# Reading a nanobody interface on a Bizionia DUF4625 protein

A tyrosine on one of the target's strands sits where a nanobody's framework and CDR3 meet, with side chains from both resting against it. The target is a DUF4625 domain-containing protein from Bizionia, and the sequence here may be just one domain of it. Nothing is measured in a lab: every structure and every outcome is a computed prediction.

Target sequence: MKKLIICLFAILTVSCSLSDDTETTYIELLPIESATVPEEFVRGETYDILVRFKIPTECHAYKDIYMQTEIGSVMIAIMSTVYSGDFDCPIINTDNTVEKSFTFKPLNQDLYVLKFWLGLNADGEDDYLIFEVPVVD

Starting nanobody: QVQLQESGGGLVQPGGSLRLSCAASGSISSFYQVGWYRQPPGKQREWVATILSTGMNFYADSVKGRFAISRDNAKNTVYLQMNDLKPEDTAVYYCNAAEGGDPSWGQGTQVTVSS

Modelled complex:
């Protein structure tokens, strides 16, 4: 029995020894669910801005908070790494809200418009949760 | 599944430019995200840039300001304009379209930046 198991493992390892890495990764943006942003900034103070989002499947992993400076605003989105291959990616049905933060230091503007990406709306357009945060001195 | 074919790679000197194309067999506009990835010699494949169906785009820090991703829906093609190329940009470049956890990859195009 033990020798037969060793032979079966040898057969399986030969099949798996093709050096075939069927796992690949790619980047997927995840919609933000909510954010905690102060009602105002004090100029030059550093703030931790909180973002909450869900991980949709067991094959998604949080990667980073992506920030992009735009004319008159800052866009924020969640980057995830998605693992793909010959395996199942179960949907996560439990409460799996994840909270992350980024630091923000208001300097040169009197108003910051923070746009948190919510994904696409029904019309296929980007949707945003928008905070207009005045800077006080 | 959509089939993707990369082209436009080649040998270029440091500081030079190349434009990569990713031609799709189906409508590229129906994909939520289309991206460029690269695999440098002896390294794992790494993300370079992504363009959304809305035209919004994102870049890895190492290429920000030098590379530009764009799309032409009439030609079913996504582009990567690479400027100010450096030896560390040497890699096989792949395009990727992913929808619902079922990604499509091209076969890759070689970019070599060497003096």
């Amino acid at each position: 029995m033990k020798k037969l198991i060793i032979c079966l493992f040898a057969i399986l390892t030969v099949s798996c020894s093709l050096s075939d890495d069927t796992e690949t990764t790619y980047i997927e943006l995840l919609p933000i669910e909510s954010a905690t942003v102060p009602e105002e900034f004090v100029r030059g103070e550093t703030y931790d801005i909180l973002v909450r989002f869900k991980i949709p499947t067991e094959c998604h992993a949080y990667k980073d908070i992506y920030m992009q400076t735009e004319i008159g605003s800052v866009m924020i989105a969640i980057m995830s790494t998605v693992y793909s291959g010959d395996f199942d990616c179960p949907i996560i049905n439990t409460d799996n809200t994840v909270e992350k933060s980024f630091t923000f230091k208001p300097l040169n503007q009197d108003l910051y418009v923070l746009k948190f990406w919510l994904g696409l709306n029904a019309d296929g357009e980007d949707d945003y949760l928008i905070f207009e945060v005045p800077v006080v001195d | 599944q959509v089939q993707l074919q990369e082209s436009g790679g080649g040998l270029v000197q440091p500081g030079g430019s190349l434009r990569l194309s990713c031609a799709a067999s189906g409508s590229i506009s129906s994909f939520y995200q289309v991206g460029w990835y690269r695999q440098p010699p002896g390294k794992q494949r790494e993300w370079v840039a992504t363009i959304l169906s809305t035209g919004m785009n994102f870049y890895a820090d190492s290429v920000k300001g030098r590379f530009a991703i764009s799309r032409d829906n009439a030609k079913n093609t996504v582009y990567l304009q690479m400027n100010d190329l450096k030896p560390e940009d040497t890699a096989v470049y792949y395009c990727n379209a992913a929808e619902g956890g079922d990604p499509s990859w091209g076969q890759g195009t070689q970019v070599t930046v060497s003096s």

Residues are numbered sequentially along each chain, not by an antibody scheme. That tyrosine is target Y26, and binder Y37, A98, P103 and W105 surround it. Binder W47 covers target I27 and M79, while CDR2 stretches from target Y66 across L29 and W117 to the acidic E125 and D126.

Each variant is built on, and compared with, the parent sequence, meaning the best design so far. Substitutions are always in the binder.

1. Q: Is the predicted effect of E99K on affinity enhancing, neutral or detrimental? A: Enhancing. Neither residue at this CDR3 position holds a steady contact with the target. The pose shifts, bringing binder Q33 against target L29 and costing binder Y59 its backbone hydrogen bond to target Y66. Trading a negative charge for a positive one may suit this acidic target, though no direct contact explains the gain. E99K enters the parent sequence.

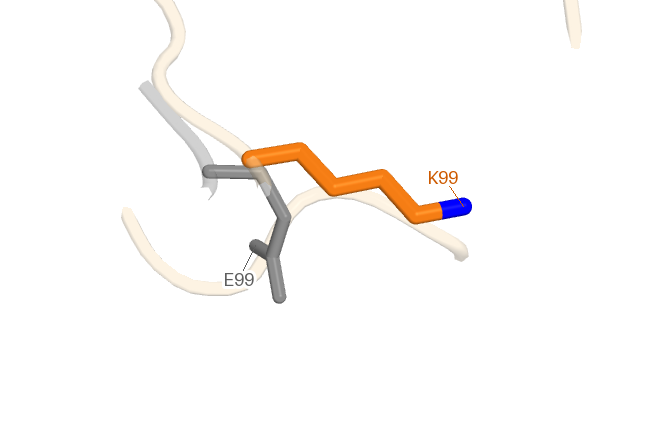
E99K, with the earlier binder overlaid on the new pose, the old side chain gray and the new one orange; target residues, blue in these close-ups, are too distant to appear here. In every panel, a dashed line is a polar contact in that particular model; the discussion ignores those that don't recur across predictions.

2. Q: How does predicted affinity change with T54S+F58L? A: It rises. In CDR2, serine keeps threonine's hydrogen bond to target D126 but gives up its packing against E125 and D126. Leucine keeps phenylalanine's contacts with target L29 and Y66 while releasing I27 and M79. The pose shifts again: binder Q33 leaves target L29 to hydrogen-bond with the I27 backbone, and binder Y59 regains its bond to Y66. Smaller side chains may let the loop settle better, but neither can take the credit alone. Both are carried forward.

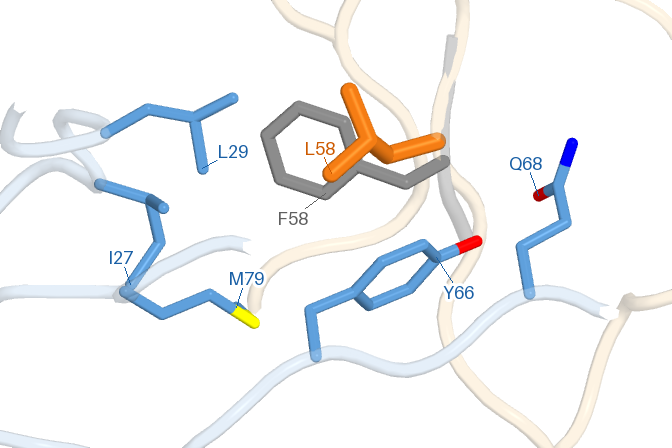
F58L beside target I27, L29, Y66, Q68 and M79.

3. Q: Relative to the parent sequence, is G101R modelled as a tighter or a looser binder? A: Neither; the two are about level. The CDR3 glycine only grazes target Y26, and arginine finds no lasting partner. Added positive charge is apparently not enough in itself, and the parent sequence stands.

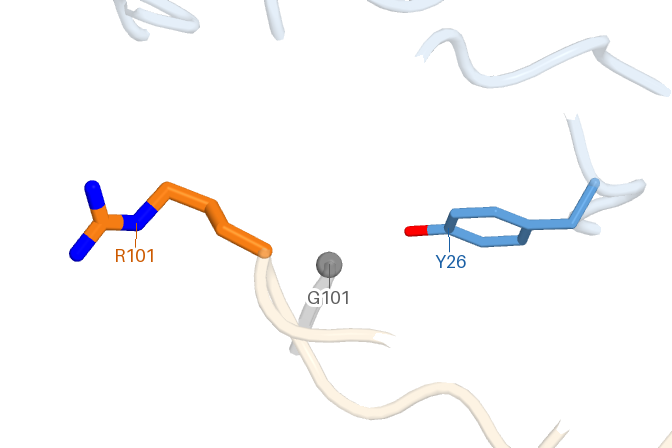
G101R near target Y26.

4. Q: Is S53T+P103T likely to gain or lose predicted affinity? A: Likely neither. Binder S53 brushes target L120, and threonine adds only a faint touch on G124. In CDR3, T103 keeps proline's contact with target Y26 but loses the one with S84. Neither substitution is kept.

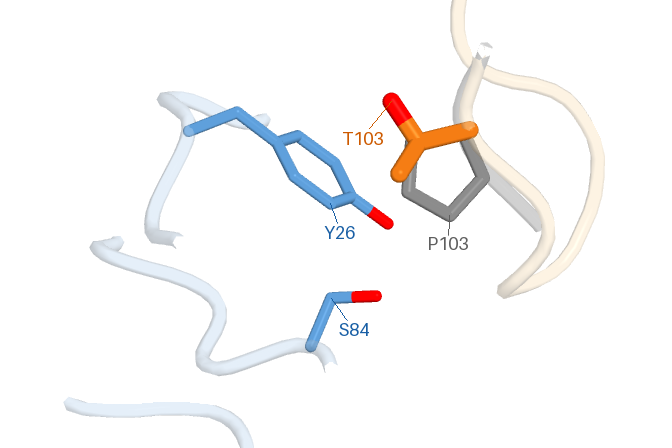
P103T with target Y26 and S84.

5. Q: Does P103L leave the computed affinity intact? A: Yes, it is essentially unchanged. Like threonine, leucine stays against target Y26 and lets go of S84. This suggests that both the proline ring and the S84 contact are dispensable. The parent sequence keeps P103.

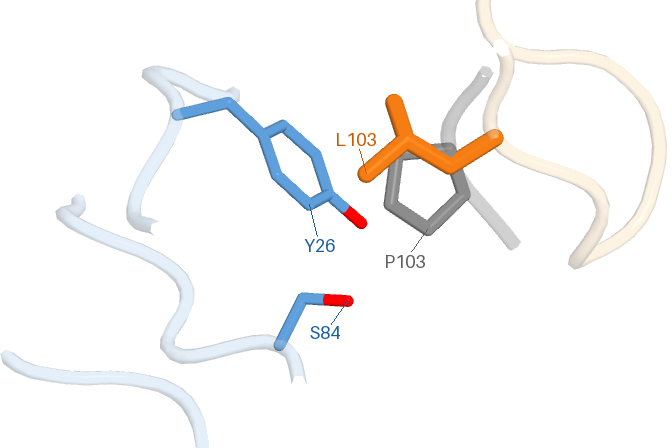
P103L with target Y26 and S84.

6. Q: In which direction, if any, does L58Q+N96T move predicted binding? A: Sharply downward. The variant cannot be placed on the target with confidence, so its contacts are unknown. In the parent sequence, binder L58 nestles against target L29 and Y66, whereas N96 in CDR3 hardly reaches Y26. A polar amide on that greasy patch is a plausible cause, but N96T may contribute. Both are dropped.

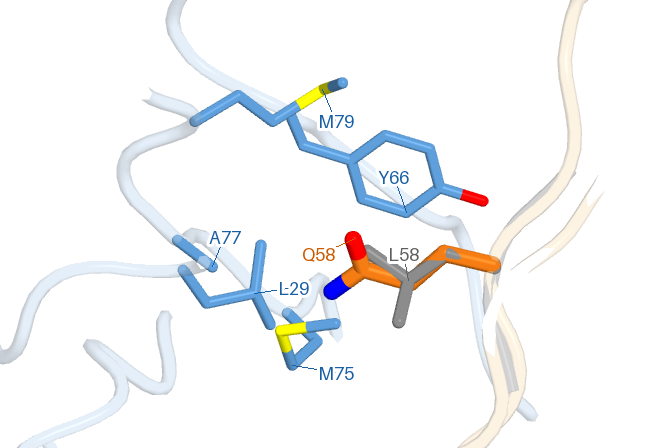
L58Q, overlaid on the earlier design's pose, with target L29, Y66, M75, A77 and M79.

7. Q: Would S54L+D102N be predicted as enhancing, neutral or detrimental? A: Strongly detrimental. Leucine lies against target D126 but has no hydroxyl to bond with its carboxylate. Binder Q33 also loses its bond to the target I27 backbone, and binder L52 comes off target W117. In CDR3, D102 only skims target Y26 and N102 makes no stable contact, so position 54 is the likelier culprit. The pair is discarded.

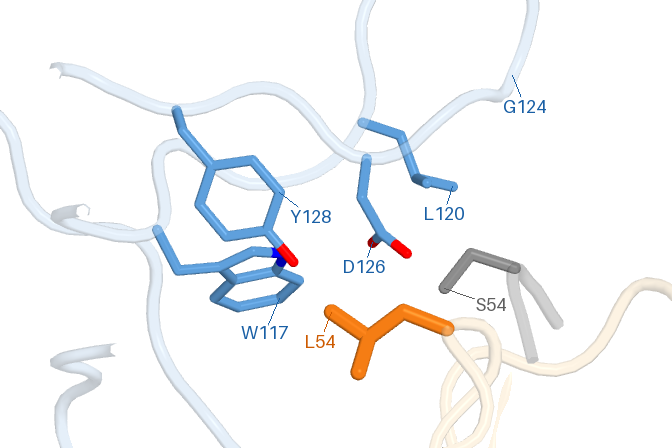
S54L among target W117, L120, G124, D126 and Y128.

8. Q: What happens to predicted affinity with L52F? A: It falls steeply. This CDR2 leucine rests on the indole of target W117, while phenylalanine contacts L29 instead. Both side chains are hydrophobic, so the likely problem is shape: the larger, flat ring seems unable to take leucine's place. L52 stays.

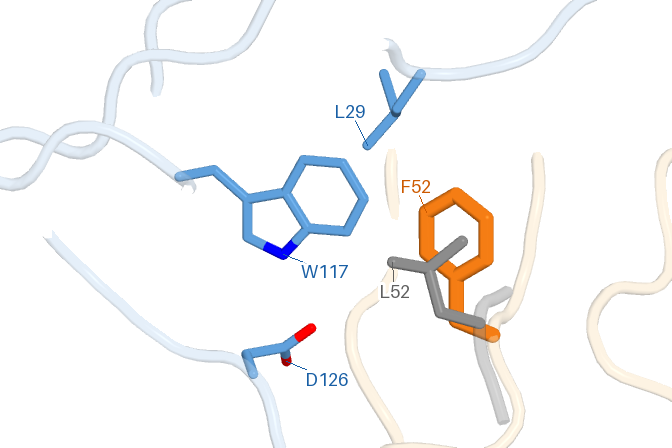
L52F with target L29, W117 and D126.

9. Q: Is Y32W+N57W expected to bind more tightly or more loosely than the parent sequence? A: Neither. In CDR1, tryptophan preserves tyrosine's contact with target L120 and extends to E28 and L29. In CDR2, N57 lightly touches target Y66 and Q68, and W57 only brushes Q68. The extra aromatic surface brings no net benefit, and neither substitution is adopted.

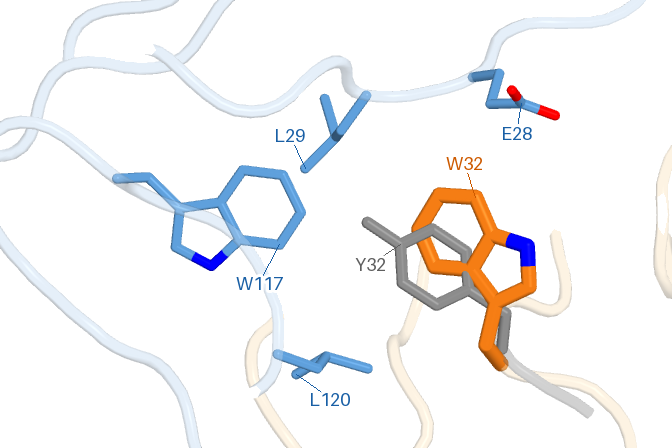
Y32W with target E28, L29, W117 and L120.

10. Q: Does S53L+S54N stand to gain or lose affinity in the prediction? A: To lose a great deal. Binder L53 makes firmer contact with target L120 and G124 than serine does. N54, however, loses the hydrogen bond to target D126 and merely skirts G124 and E125. Asparagine can donate hydrogen bonds, so polarity alone may not suffice here, although L53 could share the blame. Both serines remain for now.

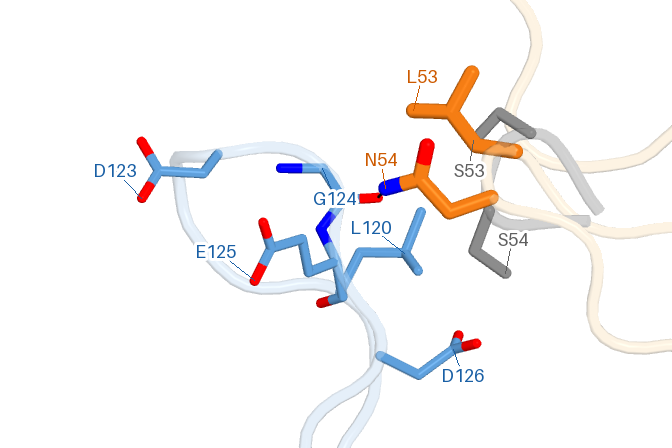
S53L+S54N beside target L120, D123, G124, E125 and D126.

11. Q: Does predicted affinity survive S54E+D102M intact? A: No, it drops heavily. Neither new side chain settles against the target, and the bond to target D126 disappears. Binder Q33 switches from the backbone of target I27 to L29, and binder N96 closes in on target Y26. Glutamate is probably repelled by target E125 and D126, though its effect is not isolated. The parent sequence is unchanged.

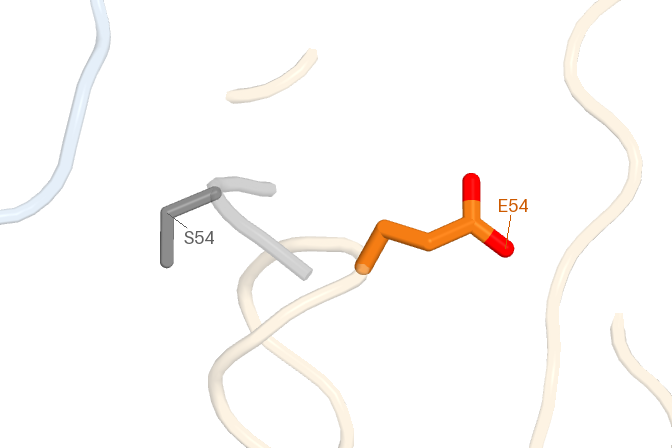
S54E, with the earlier binder overlaid on the new pose and no target residue near enough to show.

12. Q: Which way does D102R shift modelled binding? A: Neither way to any real extent. Aspartate's glancing touch on target Y26 goes, and arginine forms nothing steady in its place. Tolerance of a full charge reversal here suggests that position 54 drives the losses in variants 7 and 11. D102 is retained.

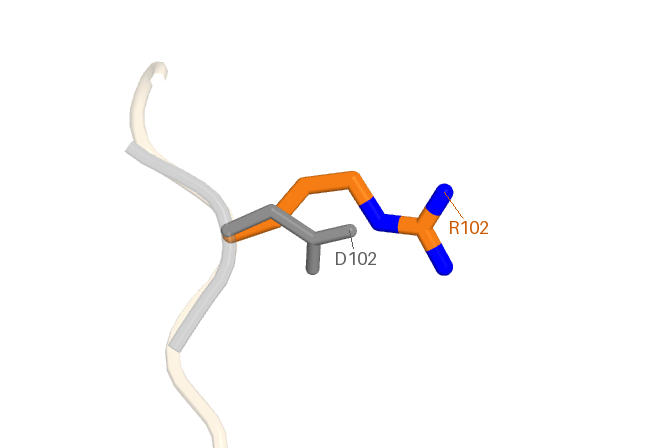
D102R, with no target residue close enough to be drawn.

13. Q: Is S54M+N96I enhancing, neutral or detrimental for computed affinity? A: Severely detrimental. In a shifted pose, methionine reaches target L29, M75, A77, W117 and Y128, with a backbone hydrogen bond to D126. Binder I96 leans on target Y26, and binder G101 forms a backbone bond with target E28. Meanwhile, binder Q33 loses the target I27 backbone and binder M56 leaves target W117. The new contacts seem to come at the expense of a better arrangement, and either substitution could be responsible. Neither is kept.

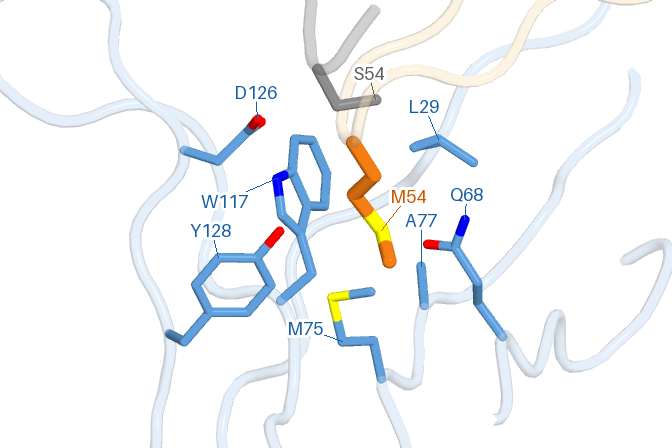
S54M, with the earlier binder overlaid on the new pose, among target L29, Q68, M75, A77, W117, D126 and Y128.

14. Q: What change in predicted affinity follows from S53R+A98V? A: It goes up. Binder R53 only brushes target L120 and G124, V98 sits against target Y26 as alanine does, and binder S54 gains contact with target E125. Valine may cover the tyrosine ring more fully, and arginine may complement the nearby acidic residues, although no salt bridge appears. Their contributions cannot be separated, and both join the parent sequence.

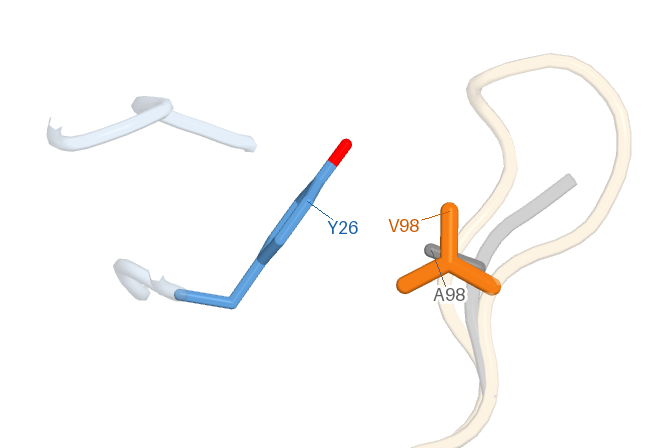
A98V against target Y26.

15. Q: Is Y32R+G101R predicted to be tighter or looser than the new parent sequence? A: Neither; they roughly match. Binder R32 trades tyrosine's contact with target L120 for a salt bridge to E28. R101 just grazes target Y26, T57 and C89, and binder N57 gains a backbone hydrogen bond to target Q68. The salt bridge may only repay the lost packing. The pair is not adopted.

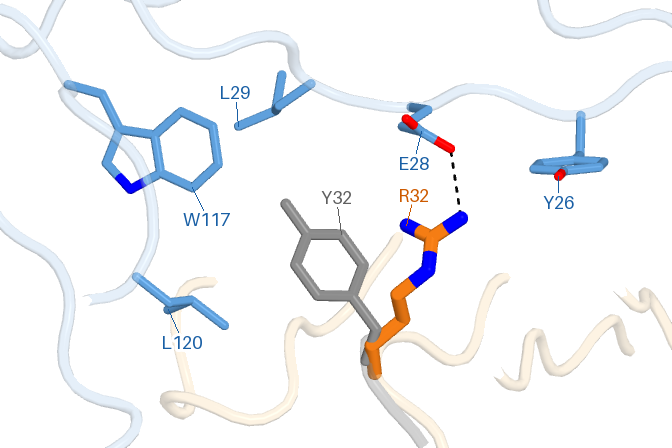
Y32R with target Y26, E28, L29, W117 and L120.

16. Q: Is N57E expected to gain or lose affinity? A: Probably neither. Asparagine and glutamate both make only marginal contact with target Y66 and Q68. Together with the earlier tryptophan, this suggests that side chain 57 matters little. N57 stays.

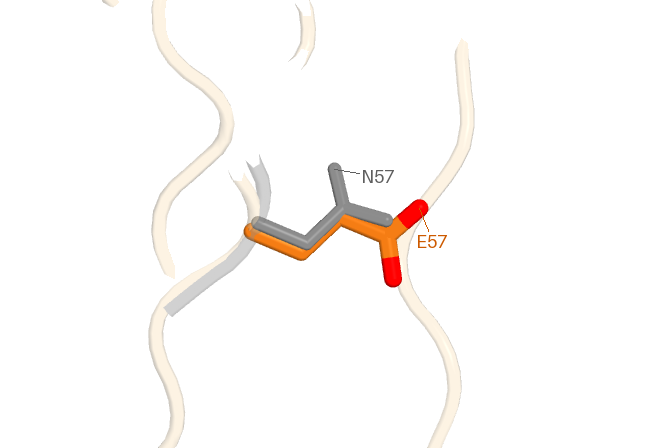
N57E, with no target residue within drawing range.

17. Q: Does Y32S+L58G preserve predicted affinity? A: No, it declines. Binder S32 no longer reaches target L120, and G58 leaves only faint contacts with target L29, Y66 and Q68. Binder M56 picks up target L29, while binder S54 loses target E125. Stripping away hydrophobic surface at two sites probably explains the loss, though the share of each is unknown. Both substitutions are rejected.

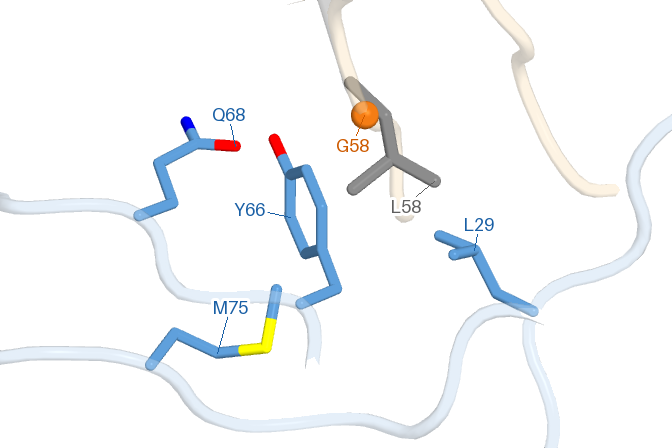
L58G with target L29, Y66, Q68 and M75.

The best design overall is variant 14, carrying S53R+T54S+F58L+A98V+E99K. Its interface is modelled with confidence, and its predicted binding is far better than that of the starting nanobody.

Final sequence: QVQLQESGGGLVQPGGSLRLSCAASGSISSFYQVGWYRQPPGKQREWVATILRSGMNLYADSVKGRFAISRDNAKNTVYLQMNDLKPEDTAVYYCNAVKGGDPSWGQGTQVTVSS

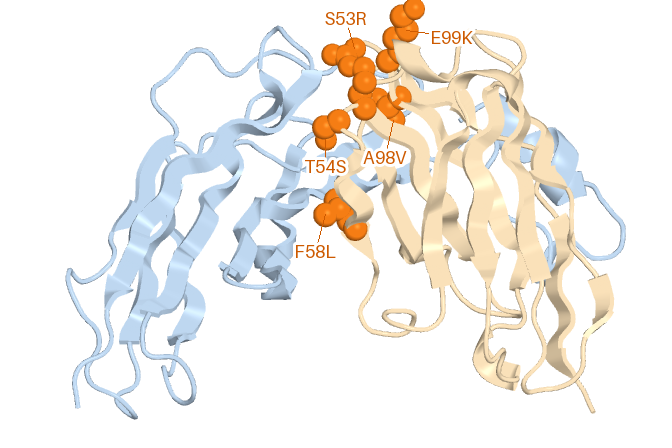
The final complex, with the target pale blue, the binder pale orange and the side chains that differ from the start as orange spheres.

What does this target want from a binder? The predictions favor a hydrophobic cradle for target Y26, supplied by binder Y37, V98, P103 and W105, with W47 over target I27 and M79. Binder Q33 and Y37 hydrogen-bond to the target I27 backbone, and Y59 makes a backbone bond to target Y66. The aromatic framework residues, Q33 and Y59 are never varied, so their importance is inferred from structure alone.

In CDR2, the predictions favor leucine at 52 against target W117, a small hydroxyl side chain at 54 for target D126, and leucine at 58 against target L29 and Y66. Binder M56, also unvaried, covers target M75 and W117. Lysine at 99 helps, as does R53 paired with V98, yet arginine at 101 or 102 adds nothing. Positions 57 and 103 look tolerant, and 32 accepts the large side chains tried.

The predictions argue against phenylalanine at 52 and, on evidence from paired substitutions, against larger or acidic residues at 54 and glutamine or glycine at 58. Extra contacts are no guarantee of improvement when they displace the ones that hold the pose together.